The target is a TonB C-terminal domain-containing protein.

Target sequence: MTMSRAKALAINAPRPQYPYEARSRHVTGSGVCVVTVDAASGNVTGASMTQSIGNSMLDDAALSAFRQWRFRPGTVSKVSIPITFTMTGASY

Starting minibinder sequence: MSEKEFNKILDFFYKFALNEMRENGVSRKKRRRFKRKYRRLRRRAKRRFRKLGGSEDKKDNHFSKVKVKINKLLNLALGDKEFIIKV

Co-folded model of the target and the binder:
């Protein structure tokens, strides 16, 4: 289950992958990624962590996934995506 | 998942939800209602989490159910304003 309005508007939303090394070390955390979207195409044009998860591997995993997202054209230009990594996986 | 981690995630979602409501123009009245409902949800969720003891499977299931409840509460607070185009 995700806690993200962004997922309701997305037409392509690859899941963030829990990096093996972070998972094996039990590294967890929560953060917020803001993506910018070209409204005409729906393509993500930028992504940044406005609140770091507290670990660079997890931040990079989130950014890598969210940069591949695509939204319905004409709906949004900027979206905040909360993400939590727990031992059961990423929740967004 | 430790109780400390569980509590931190609940506090994270609270702060995130309030920021989203402010950025989407949700009234102070609706934000106050969300705060009251969230406080009750948080209290019950923490109490149940403590009762599950060392059962990690039951804790994971409980966390999943709590996330669903939080998501429903946030969506009710945002309503149709969630689809305001920011182009």
């Amino acid at each position: 289950m995700t806690m993200s309005r962004a997922k309701a508007l997305a037409i392509n939303a690859p899941r963030p992958q829990y990096p093996y090394e972070a998972r094996s070390r039990h590294v967890t955390g929560s953060g917020v990624c803001v993506v910018t979207v070209d409204a005409a195409s729906g393509n993500v044009t930028g992504a940044s962590m406005t609140q770091s998860i507290g670990n660079s591997m997890l931040d990079d995993a989130a950014l890598s996934a969210f940069r591949q997202w695509r939204f319905r054209p004409g709906t949004v230009s900027k979206v905040s995506i909360p993400i939590t990594f727990t031992m059961t996986g990423a929740s967004y | 998942m430790s109780e400390k981690e569980f509590n931190k995630i609940l506090d994270f979602f609270y702060k995130f939800a309030l920021n989203e409501m402010r950025e989407n123009g949700v009234s102070r009245k609706k934000r106050r209602r969300f705060k009251r409902k969230y406080r009750r949800l948080r209290r019950r969720a923490k109490r149940r989490f403590r009762k599950l003891g060392g059962s990690e499977d039951k804790k994971d299931n409980h966390f999943s159910k709590v996330k669903v409840k939080i998501n429903k509460l946030l969506n009710l607070a945002l309503g149709d304003k969630e689809f305001i185009i920011k182009v």

All structures and binding changes described here are computational predictions, not experimental observations.

For the E20H variant, predicted binding is far worse than for the starting design, which remains the running best. Binder Glu20, in helix 1, hydrogen-bonds to target Ser80, whereas the histidine version cannot be placed reliably on the target. A shorter, largely neutral ring may be a poor substitute for a flexible carboxylate that accepts this bond.

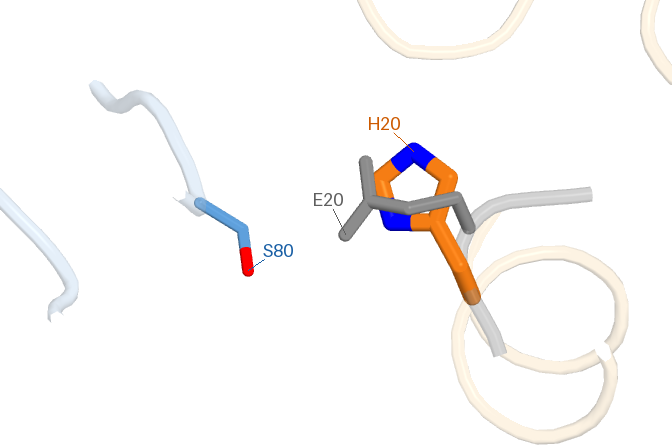
E20H beside target Ser80, with the old side chain in gray, the new one in orange and the target in blue. Only one of the repeated predictions is pictured each time, with dashes for its possible hydrogen bonds; a bond that most other predictions lack is treated as absent in the text.

Once I84L is in the sequence, affinity is expected to be about unchanged, and the swap is not kept. Binder Ile84, in a loop, only grazes target Thr75, and leucine finds no lasting partner. Small contact changes appear around target Thr2, Met3 and Arg5, but exchanging similar hydrophobic side chains at this peripheral site seems to matter little.

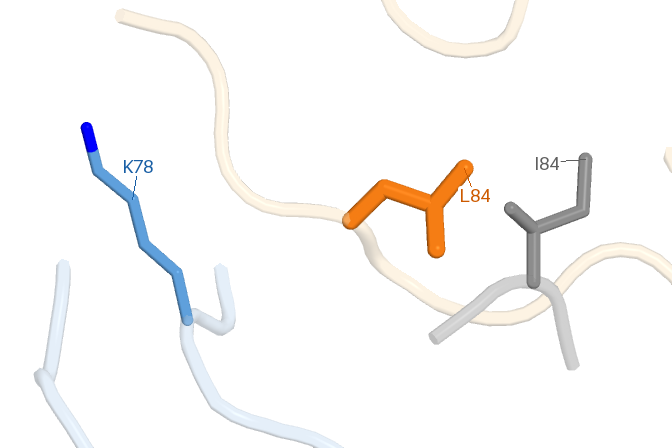
I84L near target Lys78, with the old binder laid onto the new pose.

The pair F12I and E20T is a heavy loser for predicted binding and is discarded. In the running best, binder Phe12 extends from helix 1 onto target Ser30, Gly31, Val32, Gln51 and Pro82, while binder Glu20 bonds to target Ser80. The variant has no dependable pose. Isoleucine lacks the flat ring and threonine lacks the reach of glutamate, so either swap could be responsible.

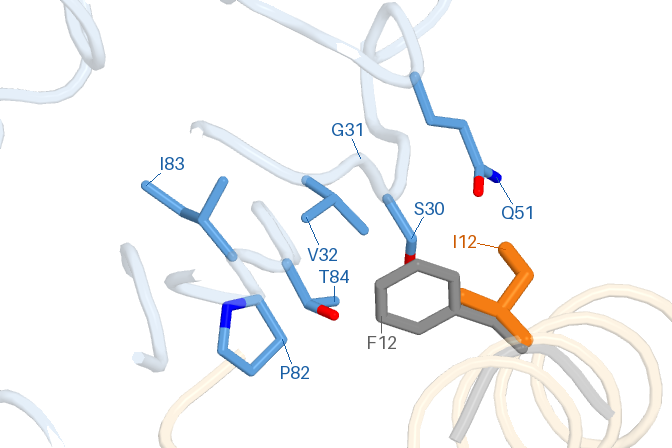
F12I laid onto the earlier pose, among target residues including Gly31, Val32 and Pro82.

Once F12Q is made, the modelled interaction is severely undermined, and the running best stands. No convincing complex forms with glutamine in place of binder Phe12. Target Gly31 has no side chain, which probably leaves a shallow surface beside Val32 and Pro82 that a phenyl ring covers better than a flexible polar amide.

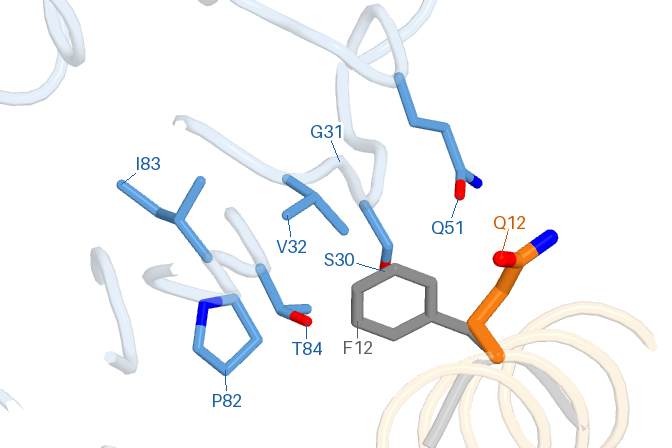
F12Q laid onto the earlier pose, near target Ser30, Gly31, Val32 and Gln51.

If the binder is edited by F13A and V87W, it is predicted to bind far less strongly, so neither swap is retained. Binder Phe13, in helix 1, rests against target Met3, and binder Val87, at the end of the terminal strand, brushes target Ala39 and Ser77. The variant's placement is uncertain. Alanine removes hydrophobic surface and tryptophan adds considerable bulk, but their effects cannot be separated.

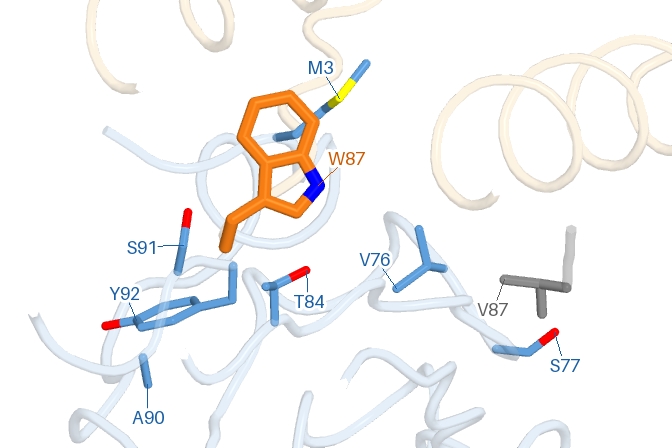
V87W laid onto the earlier pose, near target residues including Met3, Val76 and Ser77.

Following F12E and K67G, computed binding is far weaker, and the pair is dropped. No reliable pose replaces the one in which binder Phe12 covers the patch around target Val32 and binder Lys67, in helix 3, hydrogen-bonds to target Ser91. Burying a charge at position 12 is probably costly, although glycine also removes the lysine side chain and may loosen the helix.

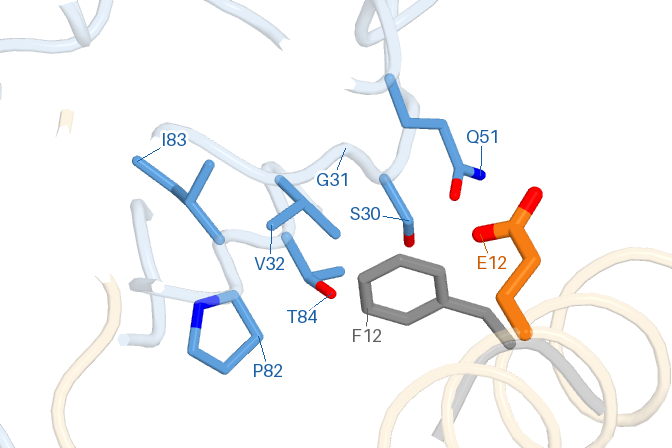
F12E laid onto the earlier pose, facing target Gly31, Val32, Gln51 and Pro82.

For the E5R and N75L variant, the modelled interface binds worse, leaving the running best unchanged. Binder Glu5, in helix 1, lies against target Thr28 and hydrogen-bonds to it, whereas arginine only skims it. In helix 3, binder Asn75 has a marginal contact with target Arg5 that leucine does not maintain. The backbone bond from binder Lys86 to target Ser77 also disappears. Losing the Thr28 bond is a plausible cause, though neither swap is tested alone.

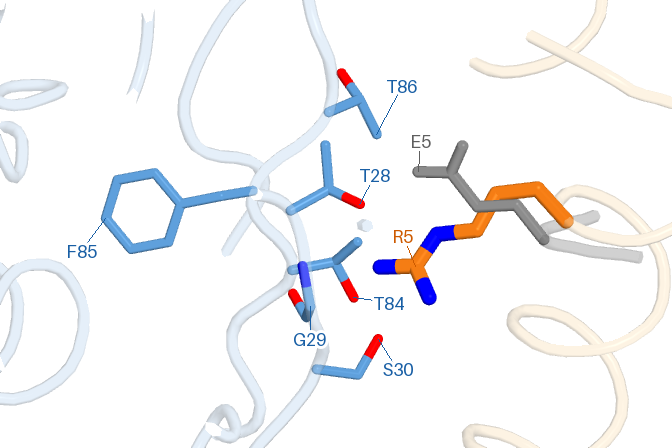
E5R with target Thr28 to Ser30 and Thr84 to Thr86.

Once N71D is in the sequence, predicted affinity is higher, and this variant becomes the running best. Binder Asn71, in helix 3, has only glancing contact with target Thr2, Met3 and Ser4. Aspartate hydrogen-bonds to Thr2 and Ser4 and to the backbone of Met3 and Ser4, and it sits closely against Ser4. A carboxylate is a good acceptor for hydroxyl and backbone NH groups, which likely explains the gain despite some contacts lost elsewhere.

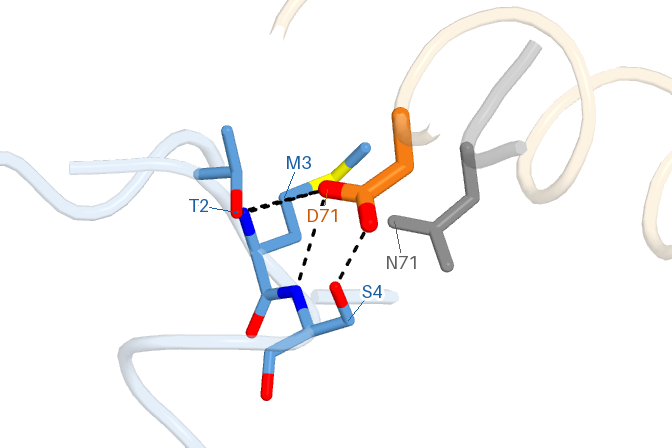
N71D beside target Thr2, Met3 and Ser4.

The combination of F12D and L78H loses heavily in predicted binding and is set aside. Binder Leu78, in helix 3, scarcely reaches target Met1 and Thr2, while binder Phe12 is well seated around target Val32. The variant cannot be docked with confidence. A short, charged aspartate in place of the ring is the likelier cause, given the F12Q result, but histidine may contribute.

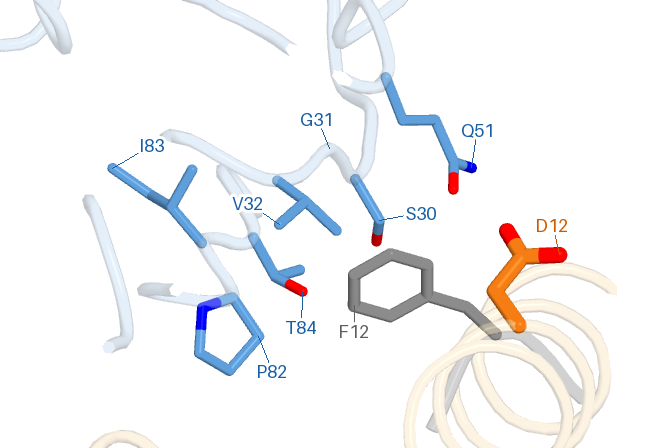
F12D laid onto the earlier pose, near target Ser30, Gly31, Val32 and Pro82.

Once E82D and F83L are made, the computed interaction is strengthened, and both loop swaps are carried forward. Binder Glu82 simply rests on target Met1. Aspartate keeps that contact, bonds to the Met1 backbone and forms a salt bridge with target Arg5. Binder Leu83 retains the phenylalanine's contact with target Arg5 but gives up target Leu9. Neighbouring binder Ile84 now settles against target Thr75 and Val76 and pairs its backbone with Thr75. The smaller side chains may together let the loop fit more closely.

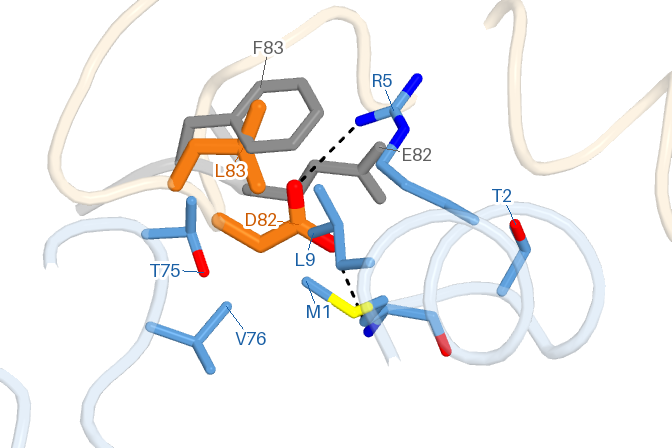
E82D and F83L with target Met1, Thr2, Arg5, Leu9, Thr75 and Val76.

If the binder is edited by K86F, it is expected to bind less strongly, and the running best is retained. Neither lysine nor phenylalanine at this strand position holds a steady contact with the target. The pose shifts, separating binder Asp71 from target Ser4 and breaking the bond from binder Glu20 to the target Met1 backbone. Contacts at position 86 do not explain that movement.

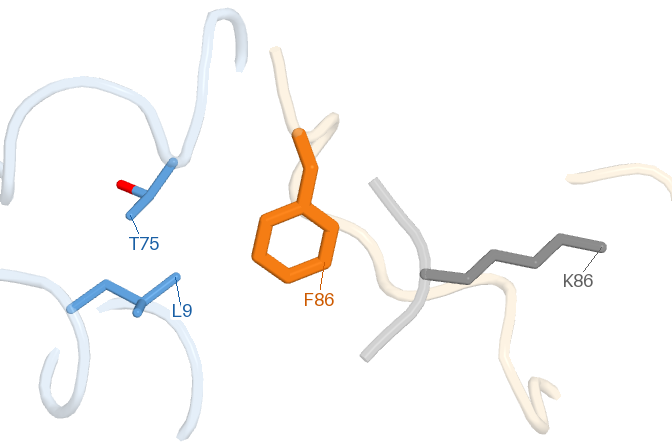
K86F near target Leu9 and Thr75, with the old binder laid onto the new pose.

Following D71N and G79Q, the binder is predicted to bind more weakly, and neither swap is kept. Binder Asn71 lies against target Met3 but lacks the aspartate's bond to the target Ser4 backbone. In the loop, binder Gly79 bonds through its backbone to target Arg5, while glutamine makes no stable contact, and the pose moves. The result agrees with the earlier benefit of Asp71, although the loss of a flexible glycine could also matter.

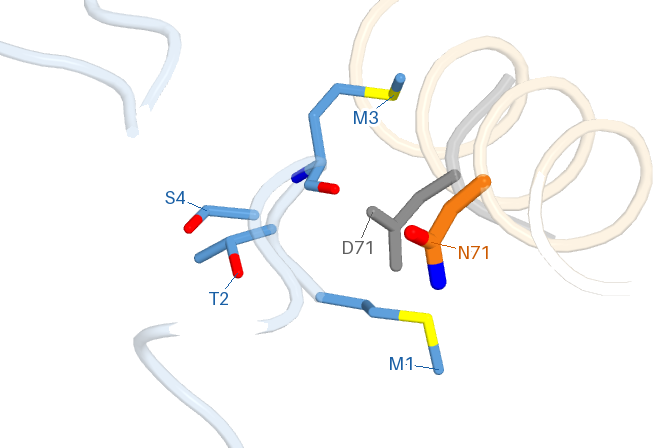
D71N beside target Met1, Thr2, Met3 and Ser4.

For the I9S and F16N variant, modelled binding is far worse, and the pair is rejected. Both positions lie in helix 1, where binder Ile9 meets target Thr84 and binder Phe16 covers target Val32, Ser80 and Pro82. With smaller polar residues here, no trustworthy pose emerges. The hydrophobic stripe flanking binder Phe12 appears important, though the share of each position is unresolved.

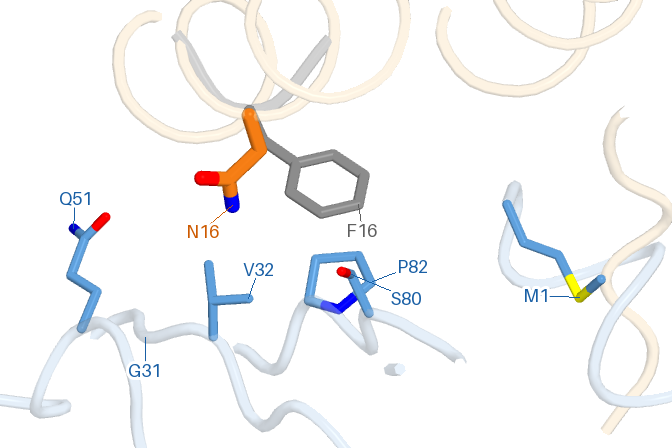
F16N laid onto the earlier pose, near target residues including Val32, Ser80 and Pro82.

Once K67V and N75Y are in the sequence, computed affinity is lower, so the running best holds. Binder Lys67 hydrogen-bonds to target Ser91 and the Tyr92 backbone, which a valine side chain cannot do. Binder Asn75 bonds to target Thr2 and Ser4, whereas tyrosine leans on target Arg5 in a shifted pose. That new packing apparently fails to offset the polar contacts lost from helix 3.

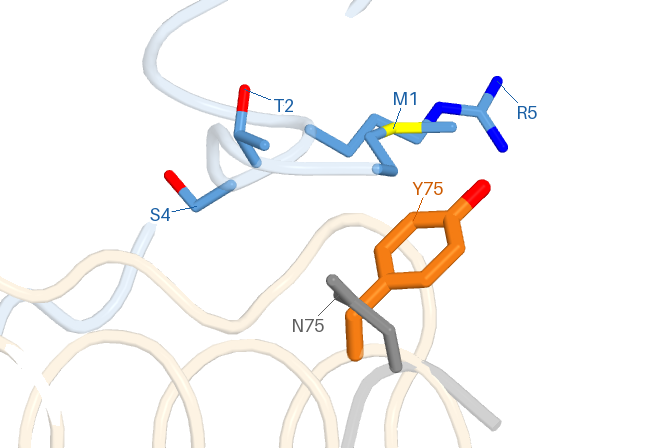
N75Y with target Met1, Thr2, Ser4 and Arg5.

The pair N75S and I85Q is roughly neutral for predicted binding and is not adopted. Binder Ser75 gives up the asparagine's hydrogen bonds and only brushes target Thr2. In the strand, binder Ile85 grazes target Gly74, and glutamine has no consistent partner. Binder Asp82 also trades its salt bridge with target Arg5 for simple packing. The contacts do not explain why these losses cost so little.

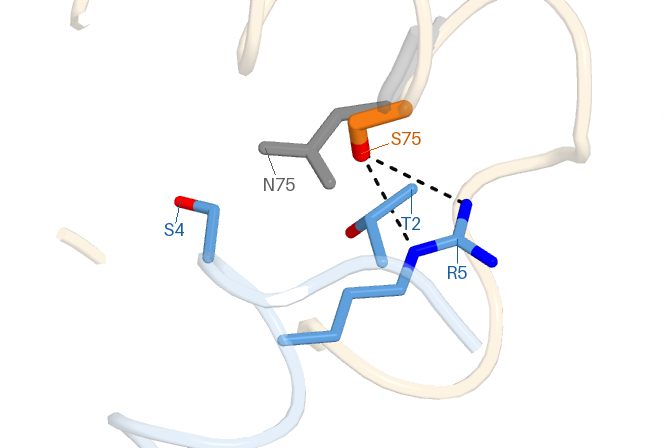
N75S beside target Thr2, Ser4 and Arg5.

Once D82A and K86F are made, the predicted interaction is strengthened, giving a new running best. Binder Ala82 loses the aspartate's contacts with target Met1 and its salt bridge with target Arg5, while binder Phe86 gains packing against target Thr84. The pose shifts so that binder Phe63 meets target Thr86, binder Asp60 bonds to the target Gly89 backbone, and binder Glu5 rests on target Thr28. Binder Lys67 and Asp71 lose their bonds to target Ser91 and Ser4, respectively. Because K86F alone is unfavorable in the same background, removing Asp82 may free the binder's tail to sit where phenylalanine is useful, although D82A is not tested alone.

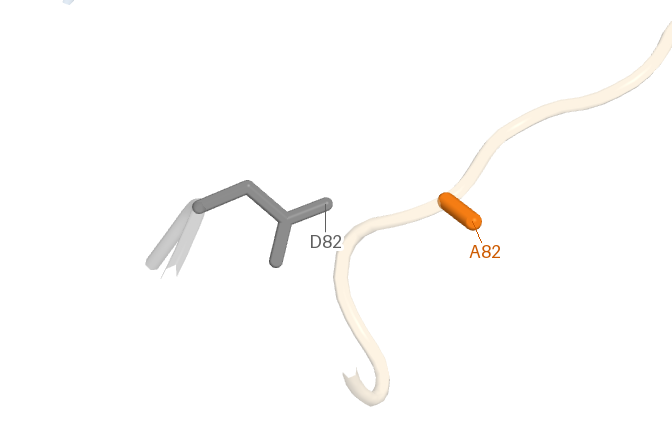
D82A with the old binder laid onto the new pose and no target residue close enough to draw.

If the binder is edited by F63T and K81V, it is expected to bind far less strongly, and both swaps are discarded. Binder Phe63, in helix 3, lies across target Thr86 and Thr88, while binder Lys81, in the loop, just reaches target Arg5. Neither replacement holds a contact, and the binder adopts a different pose. Loss of the aromatic packing is the more plausible cause, but it is not isolated.

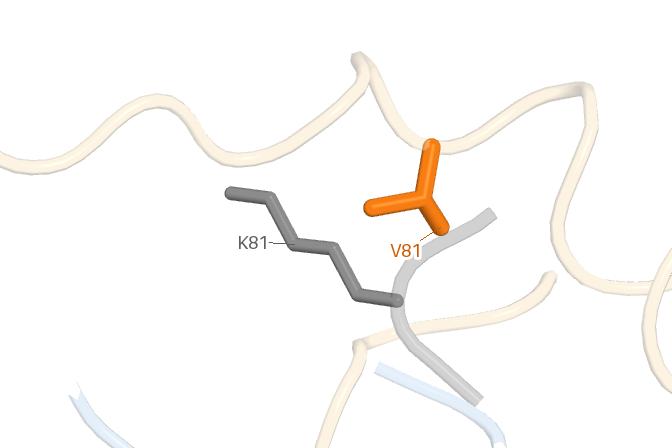
K81V with the old binder laid onto the new pose and no target residue within drawing range.

Following F12Y and F86W, modelled binding is far weaker, and the running best is unchanged. Binder Phe12 fits the patch around target Gly31 and binder Phe86 rests on target Thr84, but the variant has no well-defined placement. Both replacements are aromatic, so a ring at each site is not sufficient. The tyrosine hydroxyl, the larger tryptophan or both may be hard to accommodate.

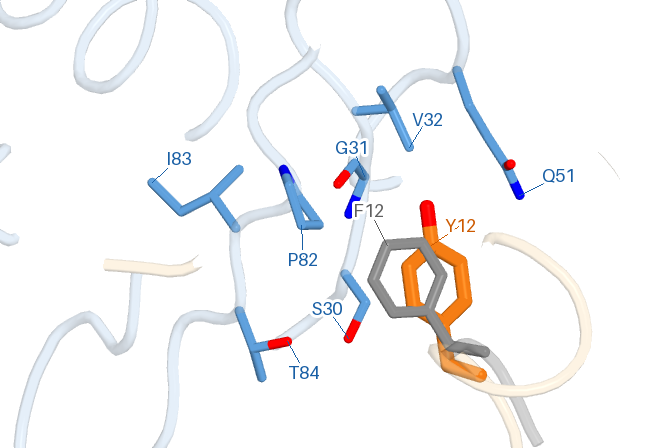
F12Y among target residues including Ser30, Gly31, Val32, Gln51 and Pro82.

The best design overall is the D82A and K86F variant, which differs from the start by N71D, E82A, F83L and K86F. Its predicted binding is far better than that of the start, and its interface is modelled with confidence.

Final sequence: MSEKEFNKILDFFYKFALNEMRENGVSRKKRRRFKRKYRRLRRRAKRRFRKLGGSEDKKDNHFSKVKVKIDKLLNLALGDKALIIFV

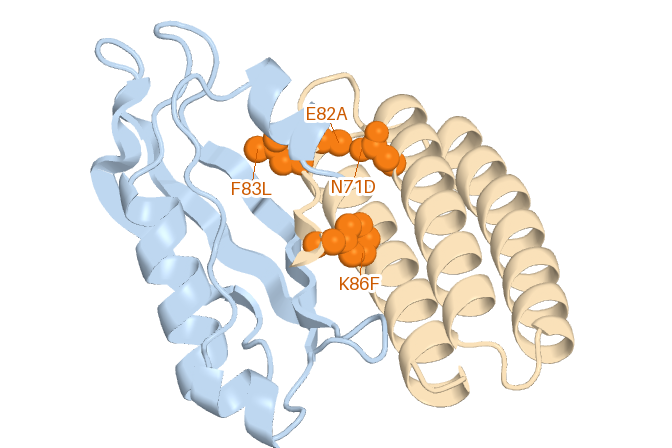
The final complex, with the target in pale blue, the binder in pale orange and the side chains that differ from the start as orange spheres.

The predictions favor a binder whose helix 1 presents a hydrophobic face to the target's strands. Binder Phe12 covers target Ser30, Gly31, Val32, Gln51 and Pro82, supported by binder Ile9, Phe13 and Phe16. Glutamates flank this face, with binder Glu5 bonding to target Thr86 and binder Glu20 to target Ser80. Helix 3 contributes an aromatic Phe63 against target Thr86 and Thr88, and an acceptor, Asp60, for the target Gly89 backbone. Binder Asp71 helps in an earlier pose but is not among the final contacts.

The favored tail is hydrophobic, with a small residue at binder position 82 accompanying Phe86. Binder Leu83 lies against target Trp69, Phe71 and Ile81. Binder Ile85 and Val87 pair their backbones with the target strand from Pro82 to Thr86 and pack around target Pro16 and Ile83, although these roles rest on the final model rather than on individual swaps.

The predictions argue most directly against a polar replacement for binder Phe12 and against histidine at position 20. Paired swaps also caution against a charge at position 12, smaller side chains at positions 9, 13, 16 and 63, and larger rings at positions 12 and 86.